The binding site on the bacterial RsbT co-antagonist protein RsbRD N-terminal domain-containing protein posed a problem of mixed chemistry. Its largely helical surface placed aromatic and aliphatic side chains beside charges of both signs, so a binder had to cover nonpolar groups while leaving polar ones with a partner or access to water. Variants of a helical, 73-residue minibinder were compared at this site. All structures and changes in binding came from computation, not experiment.

Target sequence: MKQPVIRKKNILFNRFVKLIEENYESLTQIFMNDLLRHPETTAYRGIDRDLIYQSSAYIFKDLSKWISREFSKEKIEERYAKIGRDRFEMGIPVHQVIKGLILQRRHIWLFVMDKMYDDKTDYMEALEVNNRVTLYFDRAMLSALKGYNEMINRQLR

Starting binder sequence: GKKELVEKFLKVLADSPSADAVKIFKEGYPNLVKKIEKFVGENADNDEALFNYMLFLFIISGGTAEELKEKLS

A model of the two together, with the target as the first chain:
């Protein structure tokens, strides 16, 4: 079967994805300011800030790769299972690990809404980012829980 | 008043009851805050428009209509 004449727009060319990647350092700092002051993520206040920055910035820096089909779901799952295990070792309660991921996802939305104009093209591109980011973080949260639970099970043995 | 309603919107969008959330929002997302202030100012007497606007913003952020009603009560 031949390929269609018209190619679908690739998420890699989405205006908001590009803006997030170009501003990933400032977005990471805004997220960290929230994480470190949020009443539901207090355990993060005792964690080295450079560690939090490095573990948080990569998704913003390479957003197109993480939410496109370029990275496999297995790659995402392996990364977040490791994050879950690492957060257990840091002594962060699992519900705060999940809340941290929820906050990170929310900051992507806040950034998009901050940069969008009130027109049809921007709404369509924002919805595309929303859909892909939601699927990414759903997988990330499940995988982090699985990694965390692996460490709990090892401890109970 | 309008200022109180804008502050409620910001706390809901930040998913935090904390006054720190409002400060982080204003510093990090000033264009979004201005859009919310403008919408609230233009629709202050239109409860349906204010609720629908907040619901739209809140659902996109992953919230639910029932959760929003609770937060705004």
């Amino acid at each position: 079967m031949k390929q269609p004449v018209i190619r679908k727009k690739n998420i890699l060319f989405n205006r908001f994805v590009k803006l997030i990647e170009e501003n990933y350092e400032s977005l990471t700092q805004i997220f960290m300011n929230d994480l470190l002051r949020h009443p539901e993520t207090t355990a993060y206040r005792g964690i080295d800030r450079d560690l939090i920055y490095q573990s948080s910035a990569y998704i913003f820096k390479d957003l197109s790769k993480w939410i496109s089909r370029e990275f496999s779901k297995e790659k995402i799952e392996e990364r977040y299972a490791k994050i879950g295990r690492d957060r257990f070792e840091m002594g962060i309660p699992v519900h705060q690990v999940i809340k941290g991921l929820i906050l990170q996802r929310r900051h992507i939305w806040l950034f998009v809404m901050d940069k969008m104009y009130d027109d049809k093209t921007d709404y369509m591109e924002a919805l595309e980012v929303n859909n892909r980011v939601t699927l990414y973080f759903d997988r990330a949260m499940l995988s982090a829980l699985k990694g965390y639970n692996e460490m709990i099970n090892r401890q109970l043995r | 008043g309008k200022k109180e309603l804008v502050e409620k919107f910001l706390k809901v969008l930040a998913d935090s009851p904390s006054a720190d959330a409002v400060k982080i929002f204003k510093e990090g997302y000033p264009n979004l805050v201005k859009k919310i202030e403008k919408f609230v100012g233009e629709n202050a007497d239109n409860d349906e428009a204010l609720f629908n606007y907040m619901l739209f913003l809140f659902i996109i952020s992953g919230g639910t209509a029932e959760e929003l009603k609770e937060k705004l009560s």

In the starting model, binder D15 paired with target K99 and R106, while binder Y29 lay among target L27, I30, H107, L110, F111 and D114. The binder's third helix met target M113, D114 and M116. Each mutant was made from, and compared with, the best design up to that point, called the baseline.

## Mutant 1: I60V

I60V left predicted affinity essentially unchanged. In the binder's fourth helix, isoleucine had only grazed target W109 and N130, whereas the shorter valine rested against W109. Elsewhere, binder D15 stopped packing against target R106. The gain and loss may have offset each other, and I60 was retained.

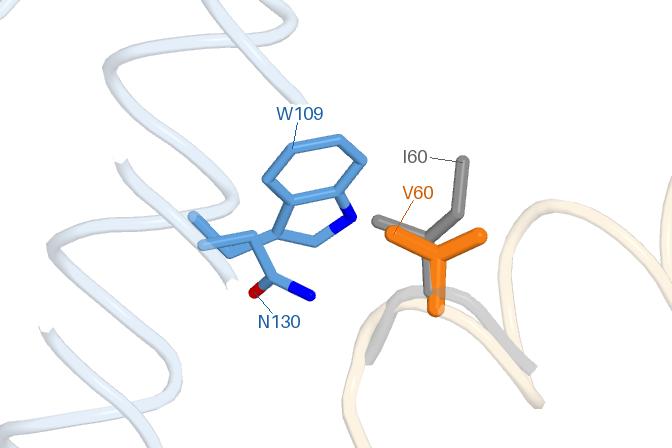
I60V beside target W109 and N130, with the old side chain in gray, the new one in orange and target residues in blue. Dashes in these pictures mark polar contacts in a single prediction; some don't hold up in repeat predictions, and the text doesn't count them.

## Mutant 2: I24V

The predicted effect of I24V was neutral. Both side chains packed from the binder's second helix against target N33, D34 and R37, suggesting that the extra carbon of isoleucine contributed little. The baseline stayed the same.

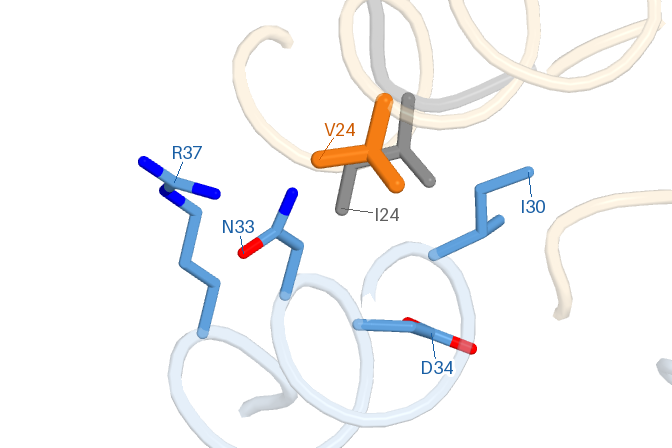
I24V with target I30, N33, D34 and R37.

## Mutant 3: Y29K

Y29K was a far poorer predicted binder and was discarded. The tyrosine, in a binder loop, had combined extensive packing with hydrogen bonds to the side chain and backbone of target H107. With lysine, the binder could not be placed reliably. A flexible, charged chain was probably a poor substitute for a ring beside target L110 and F111.

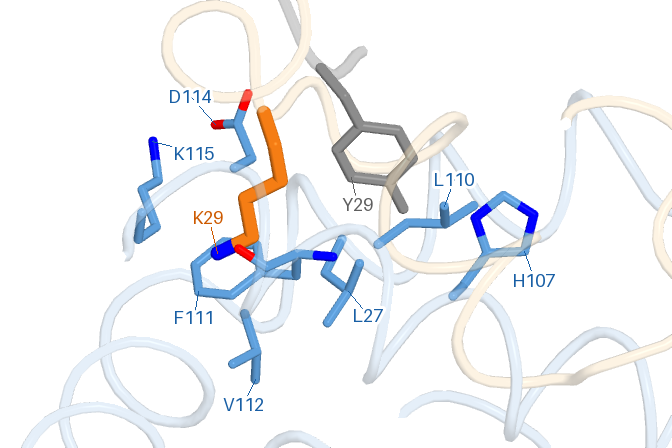
Y29K overlaid on the baseline pose, near target H107, L110, F111, D114 and K115.

## Mutant 4: Y29A

With Y29A, predicted affinity decreased sharply, and no dependable model of the complex emerged. Alanine introduced no charge but removed the ring and hydroxyl, implying that losing the tyrosine's packing and hydrogen bonds was damaging in itself. The binder kept Y29.

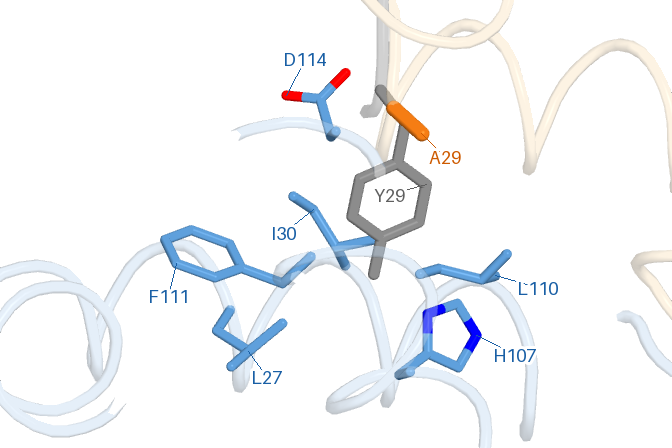
Y29A among target L27, I30, H107, L110, F111 and D114.

## Mutant 5: S61E

S61E scored about level with the baseline and was not adopted. Serine in the fourth helix had made marginal contact with target R106, W109 and M113. Glutamate packed against R106 and formed a salt bridge with it, but the cost of stripping water from the charges may have consumed the benefit.

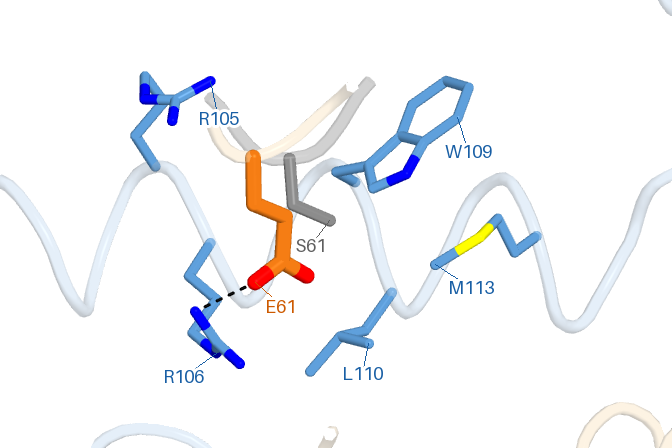
S61E with target R105, R106, W109, L110 and M113.

## Mutant 6: L13R

L13R was computed to be unfavorable. Leucine in the binder's first helix had made a backbone hydrogen bond to target R106; arginine instead brought a positive charge close to that residue. Binder D15 also lost its packing against R106. Repulsion between the arginines was a plausible cause, and L13 remained.

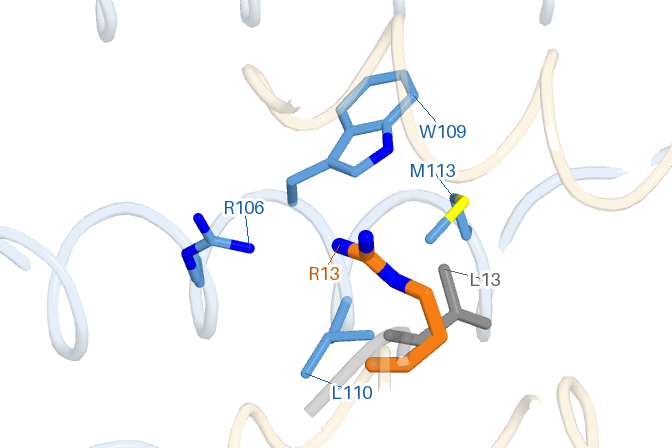
L13R near target R106, W109, L110 and M113.

## Mutant 7: Y29I/K35V

Y29I/K35V scored far below the baseline and was set aside without a reliable binding geometry. Isoleucine could not reproduce the tyrosine's hydrogen bonding to target H107. In the third helix, valine lacked the amine with which lysine could bond to the backbone of target M113 and M116. The earlier mutants suggested that losing Y29 was sufficient, so the effect of K35V remained unknown.

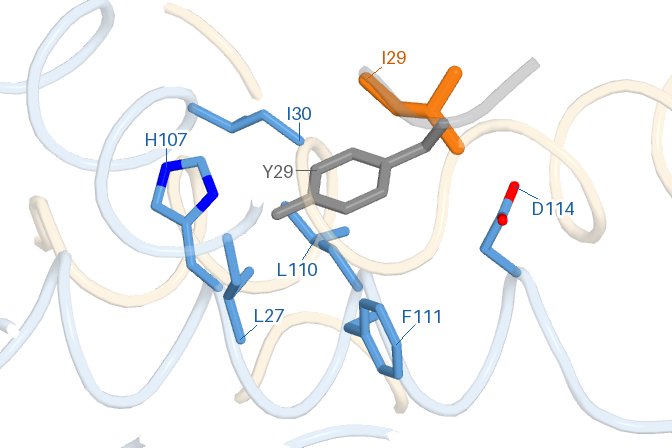
Y29I overlaid on the baseline pose, among target I30, H107, L110, F111 and D114.

## Mutant 8: D20E/I24A

D20E/I24A was a better predicted binder and became the baseline. Both positions lay in the second helix. Glutamate, like aspartate before it, only brushed target R37, while alanine gave up the isoleucine's packing against target N33, D34 and R37, keeping just a glancing contact with R37.

Elsewhere, binder D15 gained a hydrogen bond to target H38 but lost its packing against R106, and binder I60 settled against target M113. A small shift in the binder's seating may have been responsible, although neither mutation could be credited alone.

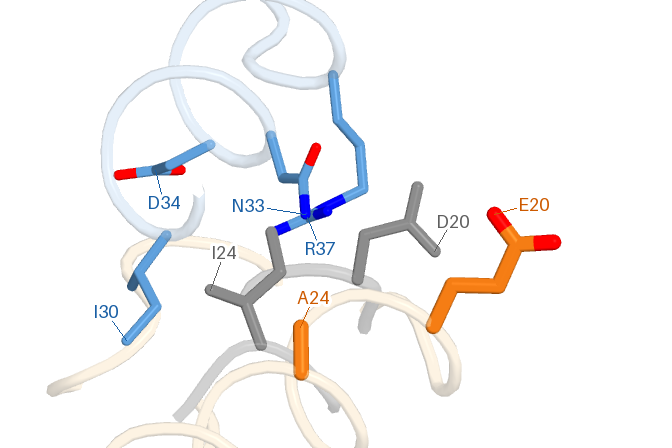
D20E/I24A with target I30, N33, D34 and R37.

## Mutant 9: P30Q

P30Q made no appreciable difference to predicted affinity. Proline, at the start of the third helix, had scarcely reached target D114, whereas glutamine made a backbone hydrogen bond to it. Replacing proline freed an amide NH, but bonding to the target may merely have replaced bonding to water. P30 was kept.

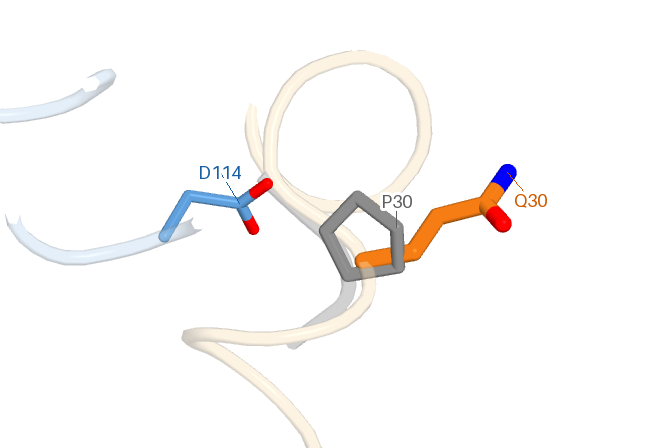
P30Q beside target D114.

## Mutant 10: E20D/Y29N

The predicted effect of E20D/Y29N was strongly negative, and the binder's placement became uncertain. E20D only restored the starting residue at a peripheral contact with target R37. Y29N was the likelier cause, since asparagine, although able to form hydrogen bonds, lacked the reach and surface to cover target I30, L110 and F111. Neither mutation was carried forward.

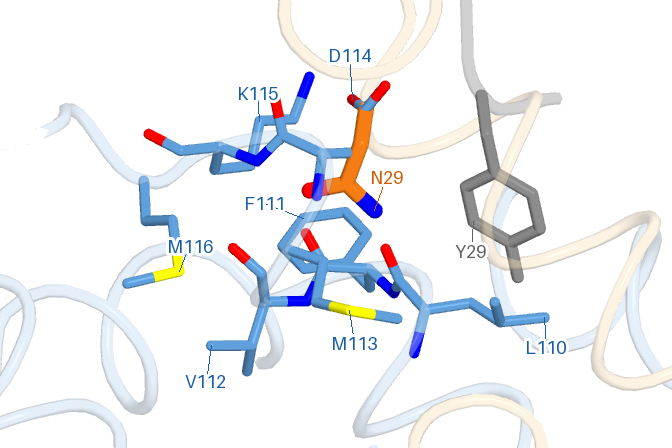
Y29N overlaid on the baseline pose, near target L110, F111, M113 and D114.

## Mutant 11: S18Y

Predicted affinity decreased greatly with S18Y, which was rejected. This binder loop serine had no persistent target contact, and the mutant gave no trustworthy complex, so contacts did not explain the result. The bulky ring may have crowded the interface or disturbed the loop carrying binder D15.

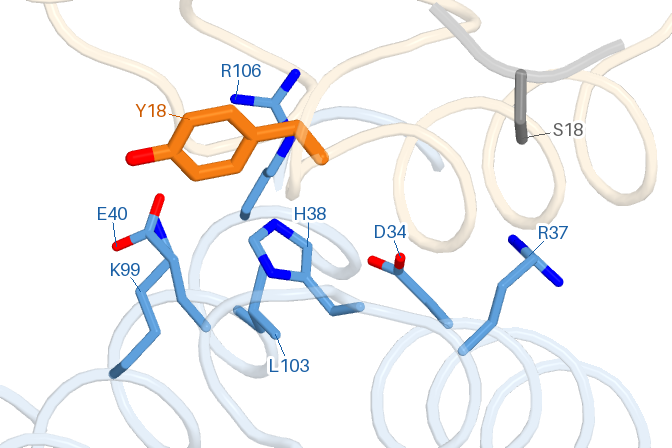
S18Y overlaid on the baseline pose, near target R37, H38, K99, L103 and R106.

## Mutant 12: Y29L

Y29L was computed to be highly unfavorable, with no well-defined bound arrangement. Leucine offered nonpolar surface for target L110 and F111, but neither a flat ring nor a hydroxyl for target H107. Hydrophobicity alone appeared insufficient, and the baseline stood.

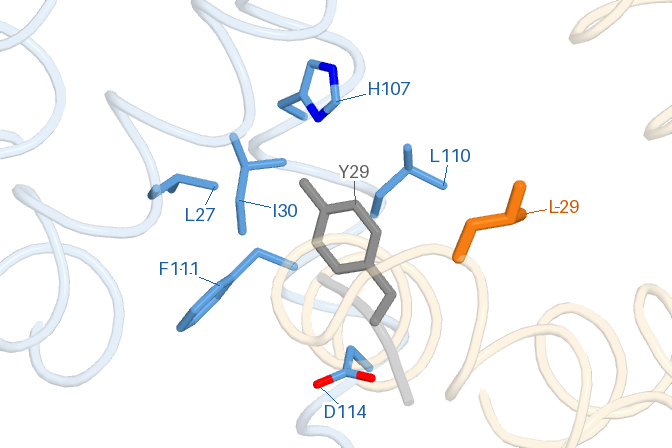
Y29L overlaid on the baseline pose, among target L27, I30, H107, L110 and F111.

## Mutant 13: I60G

I60G scored above the baseline and was carried forward. Isoleucine had packed against target W109 and M113, while glycine only skimmed W109 and N130. However, binder F56, one helical turn away, now packed against W109 and M113, and binder D15 regained its packing against target R106. Removing the branched side chain may have let the phenylalanine approach, which the modest trimming to valine had not done in the starting design.

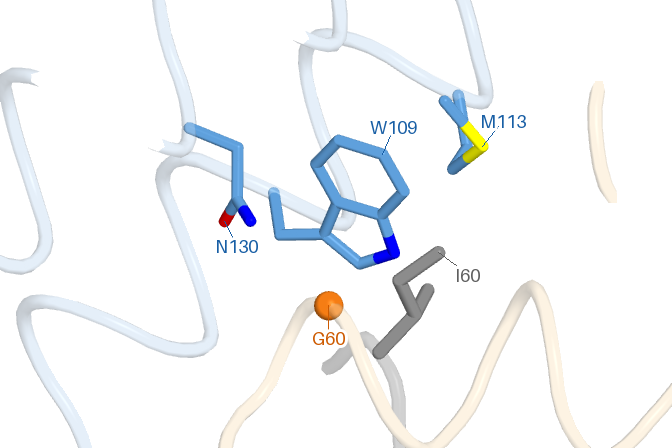
I60G with target W109, M113 and N130.

## Mutant 14: L57I

Predicted affinity increased with L57I, which joined the baseline. Both isomers, in the fourth helix, made a backbone hydrogen bond to target W109 and packed against M113. The new contact appeared elsewhere, as a hydrogen bond from binder N31 to target D114. Branching nearer the backbone may have adjusted the fit, but the local contacts offered no explanation.

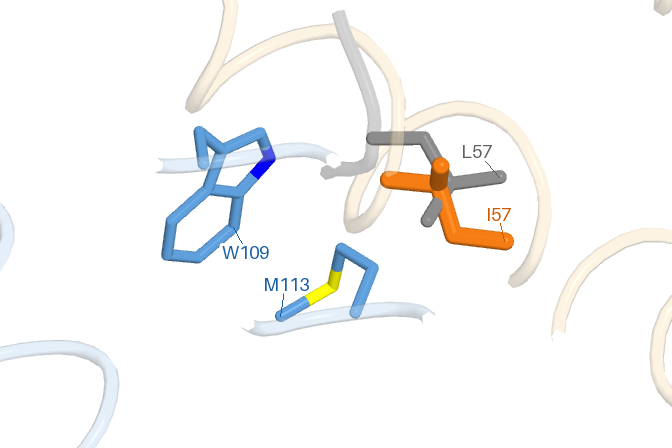
L57I beside target W109 and M113.

## Mutant 15: Y29H

Y29H was a much poorer predicted binder and was dropped. Tyrosine had packed against target I30, H107, L110, F111 and D114 and hydrogen-bonded to H107. Histidine retained only the L110 contact, and binder D15 no longer packed against target R106. Although aromatic and capable of hydrogen bonding, the smaller ring apparently could not span the same site.

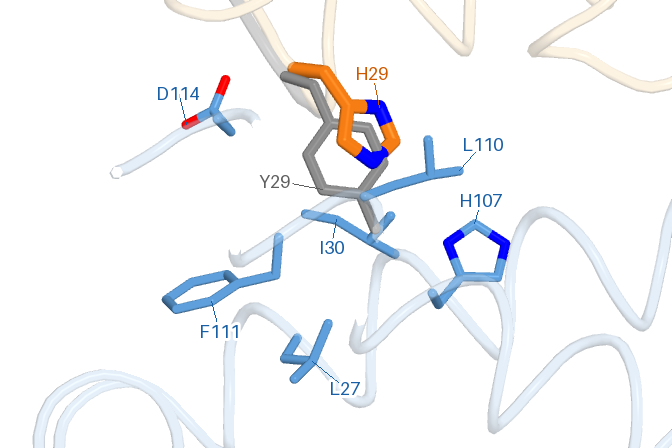
Y29H among target L27, I30, H107, L110, F111 and D114.

## Mutant 16: L13K/P30D

L13K/P30D had a large negative predicted effect and yielded no convincing complex. In the baseline, binder L13 bonded through its backbone to target R106, and binder P30 lay at the edge of target D114. Each mutation could therefore have brought like charges together, as L13R had, although their contributions could not be separated. Both were discarded.

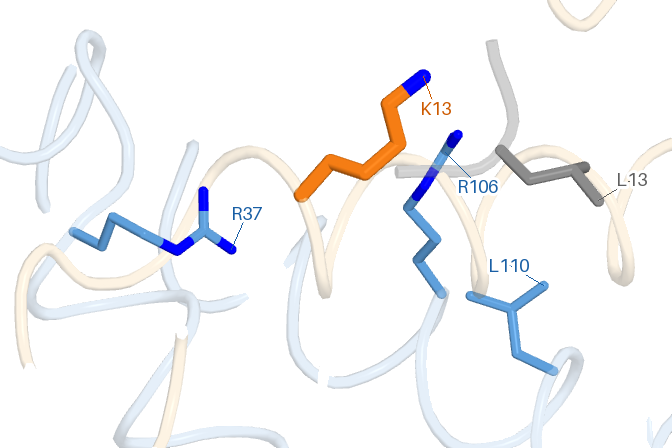
L13K overlaid on the baseline pose, near target R37, R106 and L110.

## Mutant 17: K11R

K11R was computed to be neutral. Neither residue made a lasting target contact from this position in the first helix, and the positive charge was conserved, which probably left the interface undisturbed. The baseline retained K11.

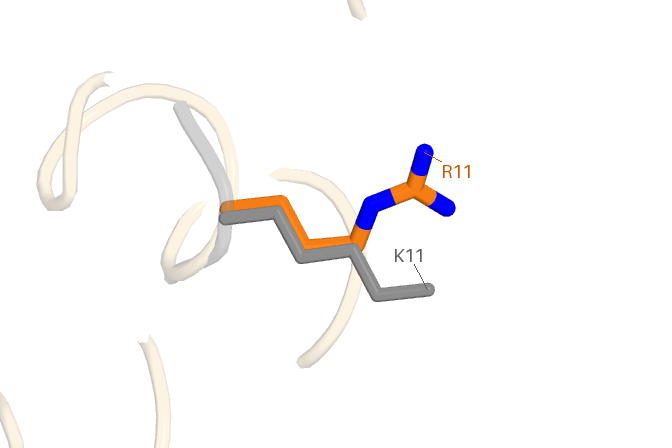
K11R, with no target residue near enough to be drawn.

## Mutant 18: F25V

F25V scored roughly the same as the baseline. Phenylalanine in the second helix had rested against target L110, whereas valine made no consistent target contact. That packing seemed dispensable, perhaps because binder Y29 also covered L110. With no predicted gain, F25 stayed.

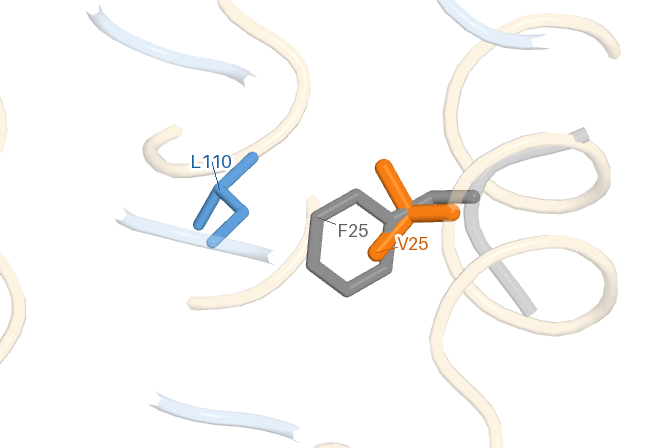
F25V beside target L110.

## Mutant 19: S61L

The predicted effect of S61L was positive, and the mutation was kept. In this baseline, serine hydrogen-bonded to and packed against target R106. Leucine surrendered that bond but packed against R106, W109 and L110 and made a backbone hydrogen bond to target R105. Covering this nonpolar patch probably mattered more than pairing with the arginine, consistent with the neutral S61E, although that mutation had been tested in an earlier background.

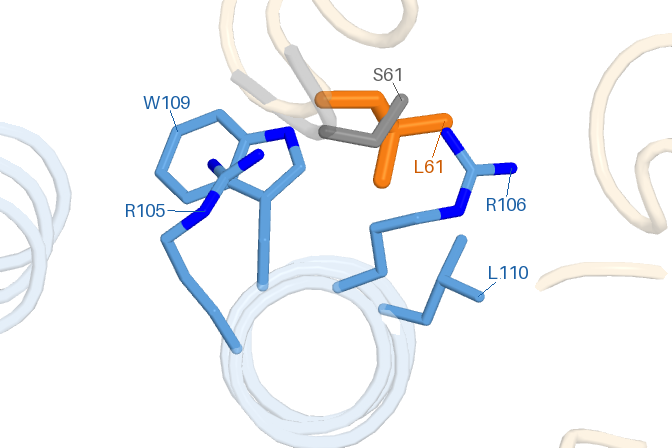
S61L with target R105, R106, W109 and L110.

## What the predictions favored

The best design combined D20E/I24A/L57I/I60G/S61L. It was a far better predicted binder than the start, and its interface was modelled with confidence.

Final binder sequence: GKKELVEKFLKVLADSPSAEAVKAFKEGYPNLVKKIEKFVGENADNDEALFNYMLFIFIGLGGTAEELKEKLS

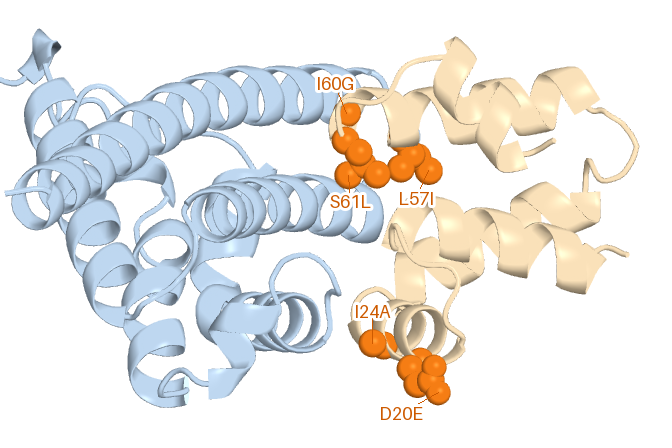
The final complex, with the target in pale blue, the binder in pale orange and side chains that differ from the start as orange spheres.

Above all, the predictions favored tyrosine at binder position 29, where it packed against target I30, H107, L110, F111 and D114 and hydrogen-bonded to H107. No replacement tried, whether small, aliphatic, polar, charged or histidine, came close. Along the fourth helix they favored nonpolar side chains around target W109, supplied by F56, I57 and L61, with glycine at position 60 apparently leaving room.

Polar contacts flanked this packing. Binder D15 formed a salt bridge with target K99, despite lying near the like charge of target E40. Binder N31, L32 and K35 engaged target M113, D114 and M116 through hydrogen bonds and packing, although neither they nor D15 were tested singly. Binder E20 and A24 were favored as a pair, while positions 11, 25 and 30 tolerated arginine, valine and glutamine, respectively.

The predictions argued against replacing binder Y29, placing a positive charge at binder position 13 beside target R106, or introducing a bulky ring at binder position 18. An added salt bridge or hydrogen bond did not by itself ensure higher predicted affinity; side chains whose size and shape suited the target's nonpolar surface appeared to matter more.